The target was the HTH-type transcriptional repressor CarH from Desulfovibrionaceae.

Target sequence: MTDAPRSKTWKIGQIAELVGLKPFVLRYWETEFPQLAPIRTPKGQRVYTEEHLRLIRIIQRCMHEEGMTLEGTRRRLAEGERRDALKTMVERELLSIRSLLDPEDAP

Starting nanobody, numbered sequentially: EVQLVESGGGLVQPGRSLTLSCAASGFDFEYVRTGWYRQAPGKQRELVAAIMFNNTEYADSVKGRFTISRDNAKNSIYLQMNSLRPEDTALYYCAAGVYPGGQDQYWGQGTQVTVSS

Predicted structure:
């Protein structure tokens, strides 16, 4: 079928530099935006994913371009989560329907 | 490195106005909770005004008299203090990253405001 791209991860210093922030800013944002909770390695290091990068960019846009409040920014992130979950559910249903029409493609 | 530099303090008569400035280097003010705190002799340091995103917050004692603002291009915050009273006399500090449970707090050295006849 298709190869999914490998997930890229960053340590806090790397992702901070990539997005033009200091690490303490990201640590602060984690307290305000639960969606930014990093993955922790067994040694306790924070690692961040491409999804975290996407979320950080959304927050930056909310602040810079849209002038949103903290609450408004949280709502924007929550709406994105619900939309992603709905999209996944719809895709799963469509694949299930396709399986009924063509059993040879069924997983 | 993170640095915060306050300016604009001084001696003023009651009823007059004063503008405090704080310039940041090493980070952008727009991305963190920043603001002004003050400490009068013998008292605890208290919040005066804070700004985060487009939310502002003021101590009850200064509402309607003080205004906080941020200029992202100059990476600075300001405190416009109108109708000054003797009880506003204090050392005023610029601060960034001050929140419950936070480990990274940055403070300036403070600028003195004295309101006296």

All structures and changes in binding were predicted, not measured.

## Step 1: positions 52 and 53

Predicted affinity following p.Met52Val/p.Phe53Met turned out higher, and this design became the current lead. In CDR2, Val52 kept methionine's contact with target Tyr28 and added Leu70. Met53 gave up the ring's contacts with target Phe33, Ile59 and Thr73, kept Met63, Thr69 and Leu70, and gained Met68. Binder Tyr31 also reached target Gln60. A flexible chain may have suited this largely nonpolar patch, though neither swap was tested alone.

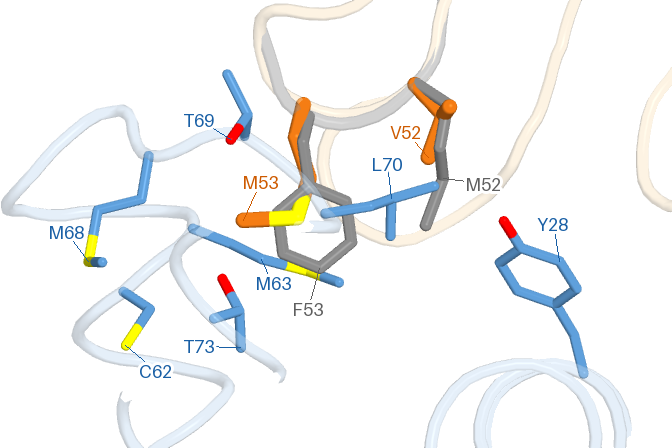
The p.Met52Val/p.Phe53Met swaps, with old side chains gray, new ones orange, and target residues including Tyr28, Met63 and Leu70 blue. Here and below, any dashes link polar atoms that lie close in one sampled model; only those that persist from model to model count as bonds in the text.

## Step 2: positions 28, 97 and 103

The p.Asp28Thr/p.Gly97Pro/p.Gln103Ala change hurt predicted binding badly, leaving no reliable complex. None of these CDR1 and CDR3 residues had steadily touched the target, so contacts did not explain the loss.

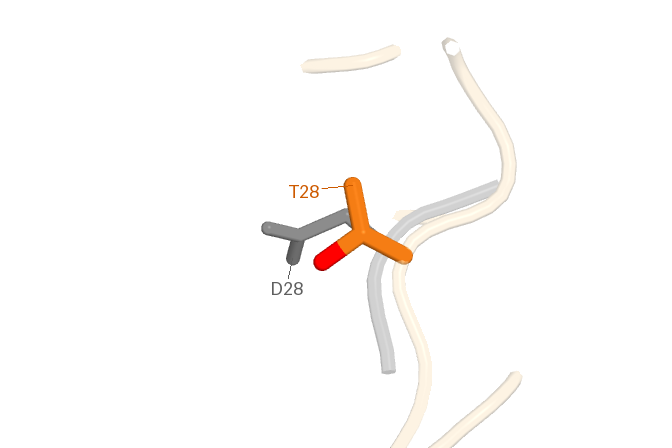
The p.Asp28Thr swap overlaid on the earlier pose, with no target residue close enough to draw.

## Step 3: positions 33, 99 and 106

In the model, p.Arg33Lys/p.Tyr99Phe/p.Tyr106Phe appeared to have essentially no effect on binding and was not kept. Binder Lys33 and Phe99 still lay against target Tyr28, and binder Phe106 against target Phe24, although position 99 lost target Thr31. The two hydroxyls therefore seemed dispensable.

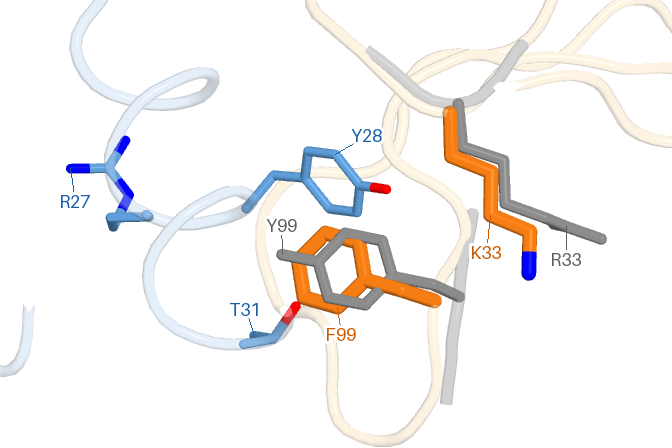
The p.Arg33Lys/p.Tyr99Phe swaps beside target Arg27, Tyr28 and Thr31.

## Step 4: positions 53, 54 and 99

Relative to the current lead, p.Met53Phe/p.Asn54Gly/p.Tyr99Pro weakened the predicted association. Binder Phe53 recovered its original contacts, and position 54 traded a hydrogen bond to target Gly67 for one to Met68. Proline removed CDR3's ring contacts with target Tyr28 and Thr31, and binder Tyr31 lost target Gln60. Either the missing ring or the reversal at 53 could have been responsible.

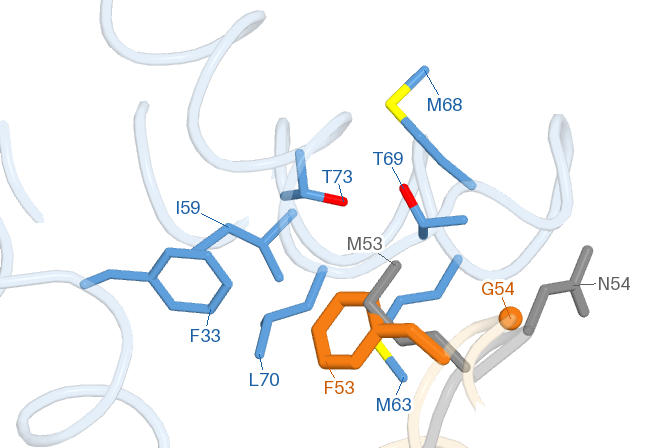
The p.Met53Phe/p.Asn54Gly swaps near target Phe33, Met63 and Met68.

## Step 5: positions 27, 30 and 53

When p.Phe27Asp/p.Glu30Lys/p.Met53Asn was evaluated for binding, the prediction was strongly unfavorable, with no dependable placement. Binder Phe27 had rested on target Phe24, binder Glu30 had hydrogen-bonded to target His64, and binder Met53 had covered the target's Met63 patch. Making two hydrophobic contacts polar was a plausible cause, as was the charge reversal.

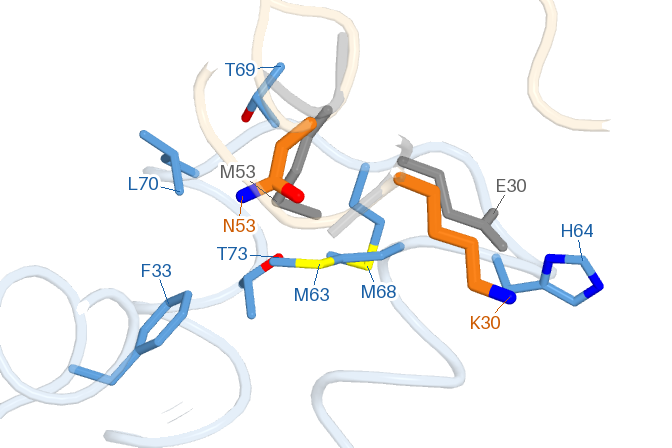
The p.Glu30Lys/p.Met53Asn swaps overlaid on the earlier pose near target Met63, His64 and Leu70.

## Step 6: positions 55, 99 and 104

Computed affinity following p.Asn55Trp/p.Tyr99Ile/p.Asp104Tyr was far lower, and the binding geometry was uncertain. The swaps removed an amide that had bonded to target Leu70's backbone, a ring against target Tyr28, and a carboxylate paired with target Arg27. Any of these losses could have mattered.

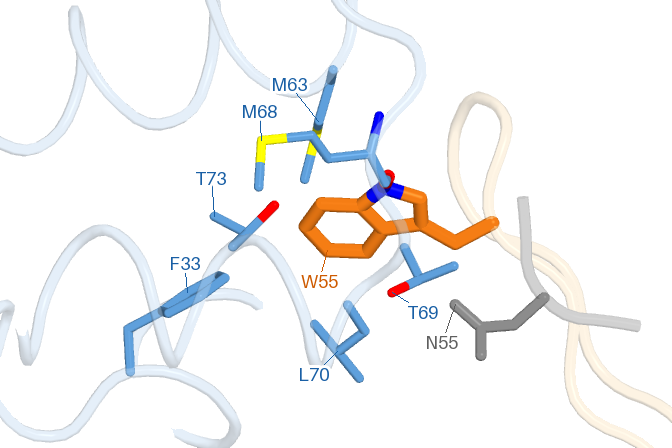
The p.Asn55Trp swap with target Met68, Thr69 and Leu70.

## Step 7: positions 54, 100 and 103

The p.Asn54Gly/p.Pro100Asn/p.Gln103Ala change helped predicted binding, and all three swaps were carried forward. Binder Asn54 had hydrogen-bonded to target Gly67's backbone, whereas Gly54 bonded backbone to backbone with target Met68, perhaps aided by glycine's conformational freedom. Binder Tyr31 gained a hydrogen bond to target His64 and left Gln60, while binder Glu30 kept only its hydrogen bond to that histidine.

Neither CDR3 position made steady contact before or after, though indirect effects remained possible. Gly54 now looked an unlikely cause of the loss in step 4.

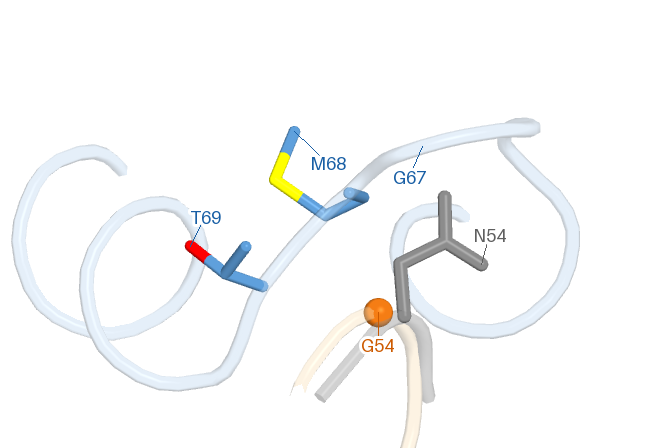
The p.Asn54Gly swap beside target Gly67, Met68 and Thr69.

## Step 8: positions 53, 104 and 105

The p.Met53Phe/p.Asp104Glu/p.Gln105Tyr swaps appeared to impair modelled binding severely, and no trustworthy complex emerged. Binder Met53 had by now also reached target Cys62, and a rigid ring may have fitted poorly there. Glu104 kept the charge that had paired with target Arg27 but lengthened the side chain, while binder Gln105 had had no steady contact to lose.

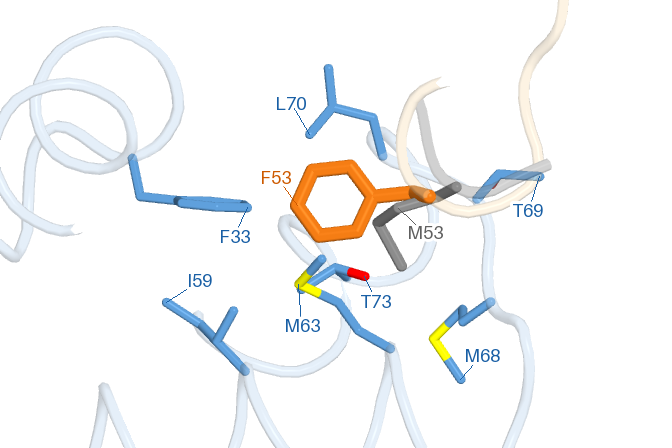
The p.Met53Phe swap among target Phe33, Ile59, Met63 and Leu70.

## Step 9: positions 26, 30 and 53

Relative to the current lead, p.Gly26Tyr/p.Glu30Gln/p.Met53Gln greatly weakened the predicted association, leaving the pose unresolved. Binder Gly26 had only grazed target Lys22, and binder Glu30 had bonded to target His64. A polar amide may have been unwelcome in the patch around position 53, or tyrosine may have distorted CDR1.

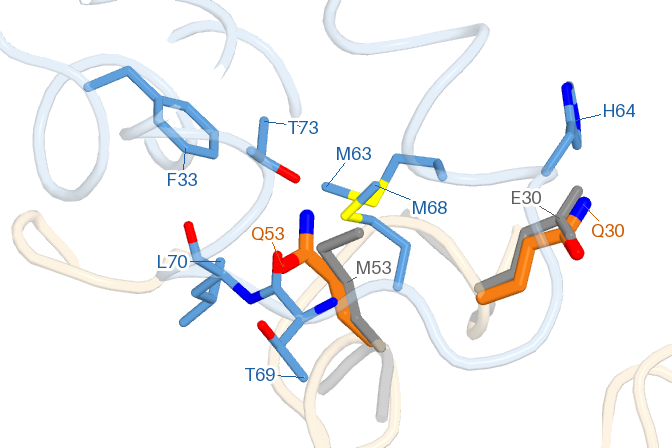
The p.Glu30Gln/p.Met53Gln swaps overlaid on the earlier pose near target Met63, His64 and Met68.

## Step 10: positions 31, 53 and 106

For p.Tyr31His/p.Met53Thr/p.Tyr106Leu, the computed call on binding was strongly unfavorable, and the nanobody could not be placed reliably. Its Tyr31 had nestled against target Leu21, Trp29, Met63 and His64, and its Tyr106 against target Phe24. All three replacements were smaller, so lost packing was a reasonable inference.

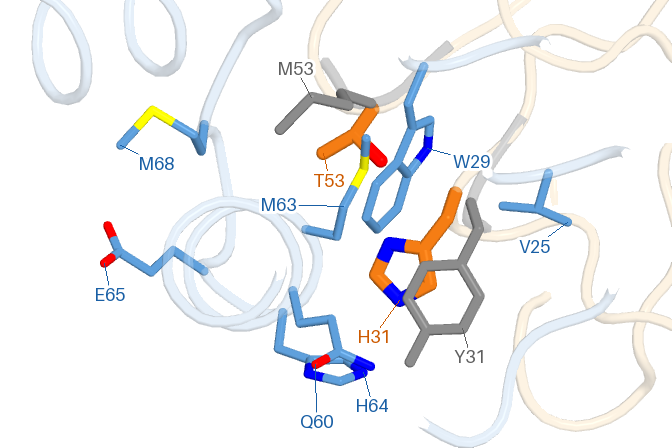
The p.Tyr31His/p.Met53Thr swaps overlaid on the earlier pose near target Trp29, Met63 and His64.

## Step 11: positions 31 and 106

Predicted affinity following p.Tyr31Ser/p.Tyr106Val turned out much lower, with no convincing pose. Serine probably could not fill the space beside target Trp29, nor valine cover target Phe24 as a ring had. The two effects could not be separated.

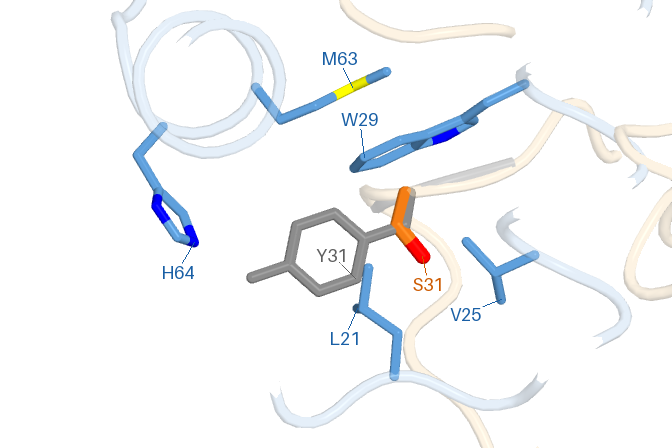
The p.Tyr31Ser swap overlaid on the earlier pose near target Leu21, Trp29 and His64.

## Step 12: positions 32 and 106

The p.Val32Lys/p.Tyr106Phe change hurt modelled binding sharply and left the complex ill defined. Binder Phe106 had been tolerated in step 3, which pointed toward Lys32. It introduced a long, charged chain where valine had sat against target Val25 and Tyr28.

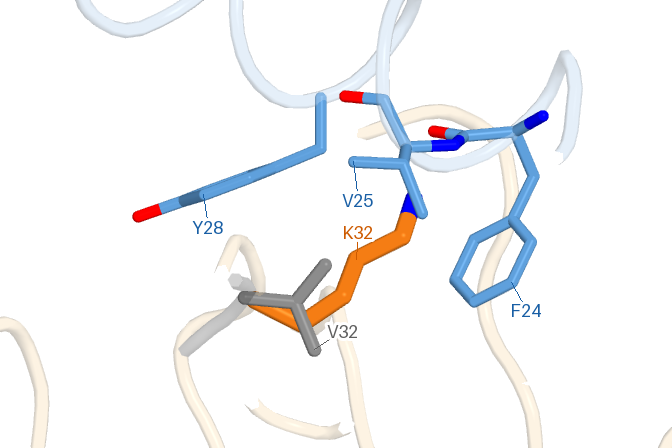
The p.Val32Lys swap overlaid on the earlier pose near target Phe24, Val25 and Tyr28.

## Step 13: positions 33, 52 and 53

In the prediction, p.Arg33His/p.Val52Ile/p.Met53Val appeared to impair binding greatly, and no arrangement was credible. Binder Arg33 had leaned on target Tyr28, and binder Val52 on target Leu70. Short, branched valine may have lacked methionine's reach at 53, though the other swaps could have contributed.

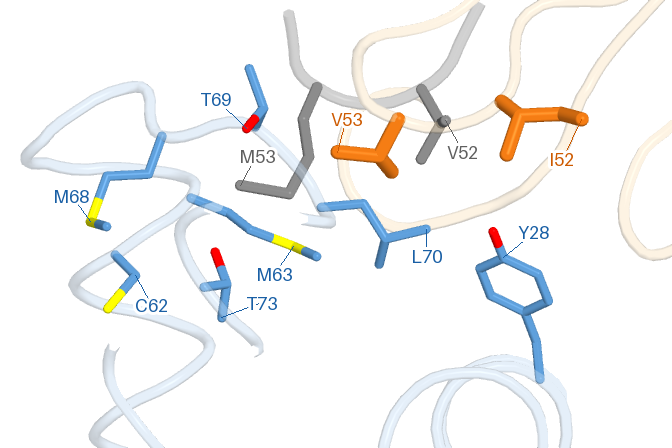
The p.Val52Ile/p.Met53Val swaps with target Tyr28, Met63 and Leu70.

## Step 14: positions 31, 52 and 104

Against the current lead, p.Tyr31Phe/p.Val52Met/p.Asp104Glu greatly weakened the computed association, although most contacts survived. Binder Met52 added target Tyr28 and Met63, and binder Glu104 still paired with target Arg27. Binder Phe31 kept its packing and its backbone hydrogen bond to target Trp29 but lost the bond to His64. That implicated the hydroxyl, though strain from the two longer side chains was also possible.

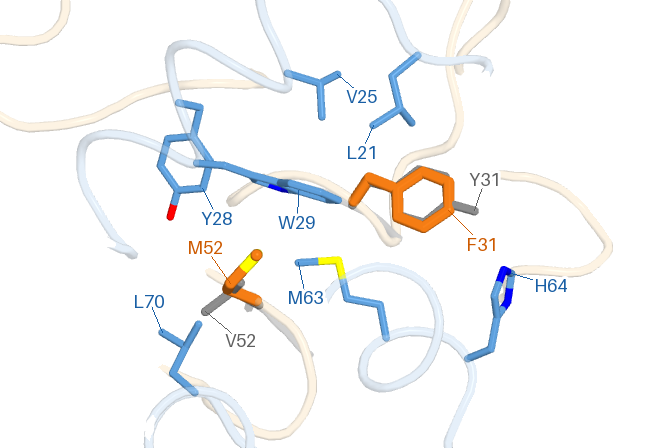
The p.Tyr31Phe/p.Val52Met swaps near target Tyr28, Trp29, His64 and Leu70.

## Step 15: positions 30, 97 and 105

When p.Glu30Met/p.Gly97Pro/p.Gln105Glu was evaluated, the predicted effect on binding was favorable, and it became the current lead. Binder Met30 packed against target His64 in place of glutamate's hydrogen bond. Two CDR3 positions gained steady contacts: Pro97 set its nonpolar ring against target Phe24 and Tyr28, and Glu105 formed a salt bridge with target Arg27. Any of these could have helped.

With binder Pro97 and Ala103 both accepted, the loss in step 2 seemed to reflect p.Asp28Thr or the different sequence background.

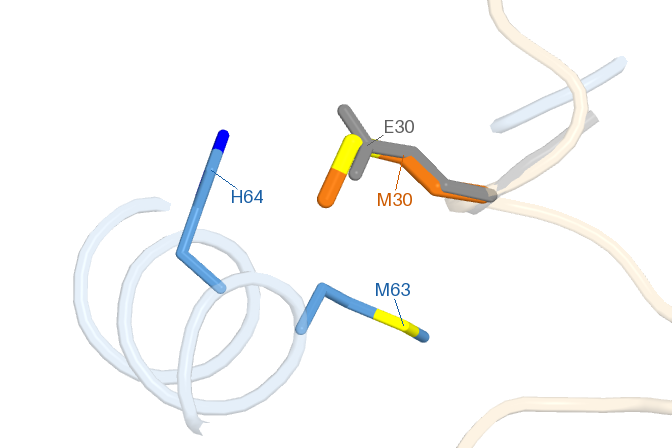
The p.Glu30Met swap beside target Met63 and His64.

## Step 16: positions 27, 31 and 55

Expected affinity following p.Phe27Trp/p.Tyr31Asn/p.Asn55Thr was far lower, without a settled pose. Losing the binder's well-packed Tyr31 ring was the likeliest cause. Tryptophan could also have crowded target Phe24, and threonine could have missed the hydrogen bond to target Leu70.

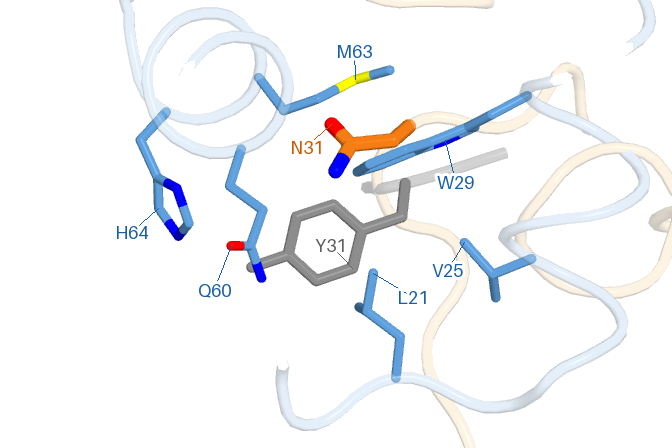
The p.Tyr31Asn swap overlaid on the earlier pose near target Leu21, Trp29 and His64.

## Step 17: positions 32 and 55

The p.Val32Met/p.Asn55Trp change hurt predicted binding and was dropped. Binder Met32 added target Phe24 to valine's contacts, and binder Arg33 gained a salt bridge with target Glu32. However, binder Trp55 made no steady contact, forfeiting the bond to target Leu70's backbone, and binder Tyr99 lost target Thr31. These losses may have outweighed the gains.

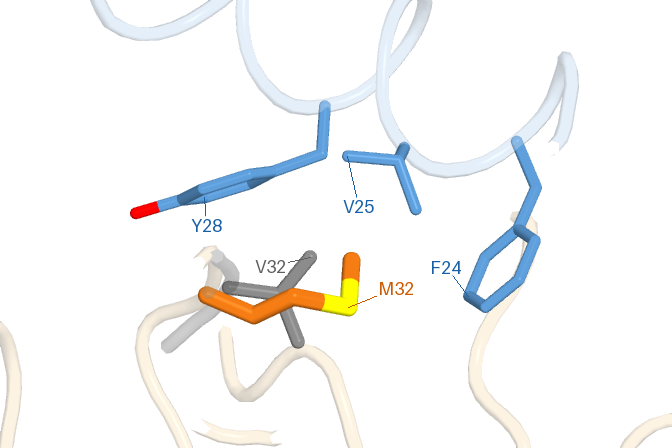
The p.Val32Met swap beside target Phe24, Val25 and Tyr28.

## The resulting design and what the predictions favored

The best design came from step 15 and carried p.Glu30Met/p.Met52Val/p.Phe53Met/p.Asn54Gly/p.Gly97Pro/p.Pro100Asn/p.Gln103Ala/p.Gln105Glu. It was predicted to bind far better than the start, with a confidently modelled interface.

Final sequence: EVQLVESGGGLVQPGRSLTLSCAASGFDFMYVRTGWYRQAPGKQRELVAAIVMGNTEYADSVKGRFTISRDNAKNSIYLQMNSLRPEDTALYYCAAPVYNGGADEYWGQGTQVTVSS

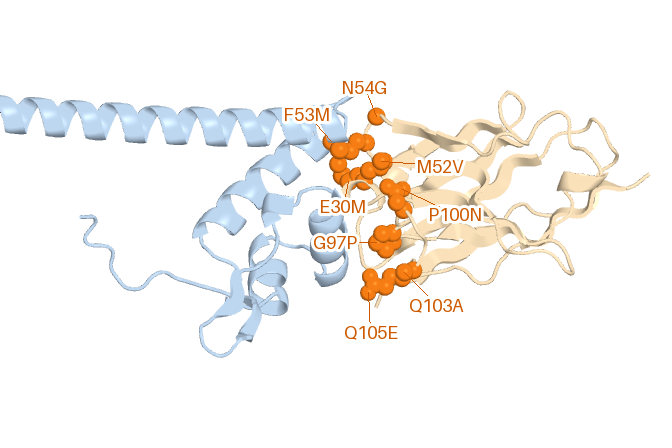
The final complex, with the target pale blue, the binder pale orange, and side chains that differ from the start as orange spheres.

No swap was tested alone, so each preference was an inference. The predictions favored tyrosine at binder position 31, with its ring against target Trp29 and Met63 and a hydrogen bond to His64. In CDR2, they favored compact Val52 and flexible, nonpolar Met53, with Gly54 and Asn55 bonding to the backbone of target Met68 and Leu70.

Target Phe24 and Tyr28 were best served by broad packing from binder Val2, Phe27, Val32, Arg33, Pro97 and aromatic rings at 99 and 106. Target Arg27 took an acidic partner, initially binder Asp104 and finally Glu105, while target His64 accepted nonpolar contact from binder Met30.

The predictions argued against replacing binder Tyr31 or Met53, putting lysine at 32 or tryptophan at 55, lengthening Asp104, and removing the aromatic ring at 99 or 106.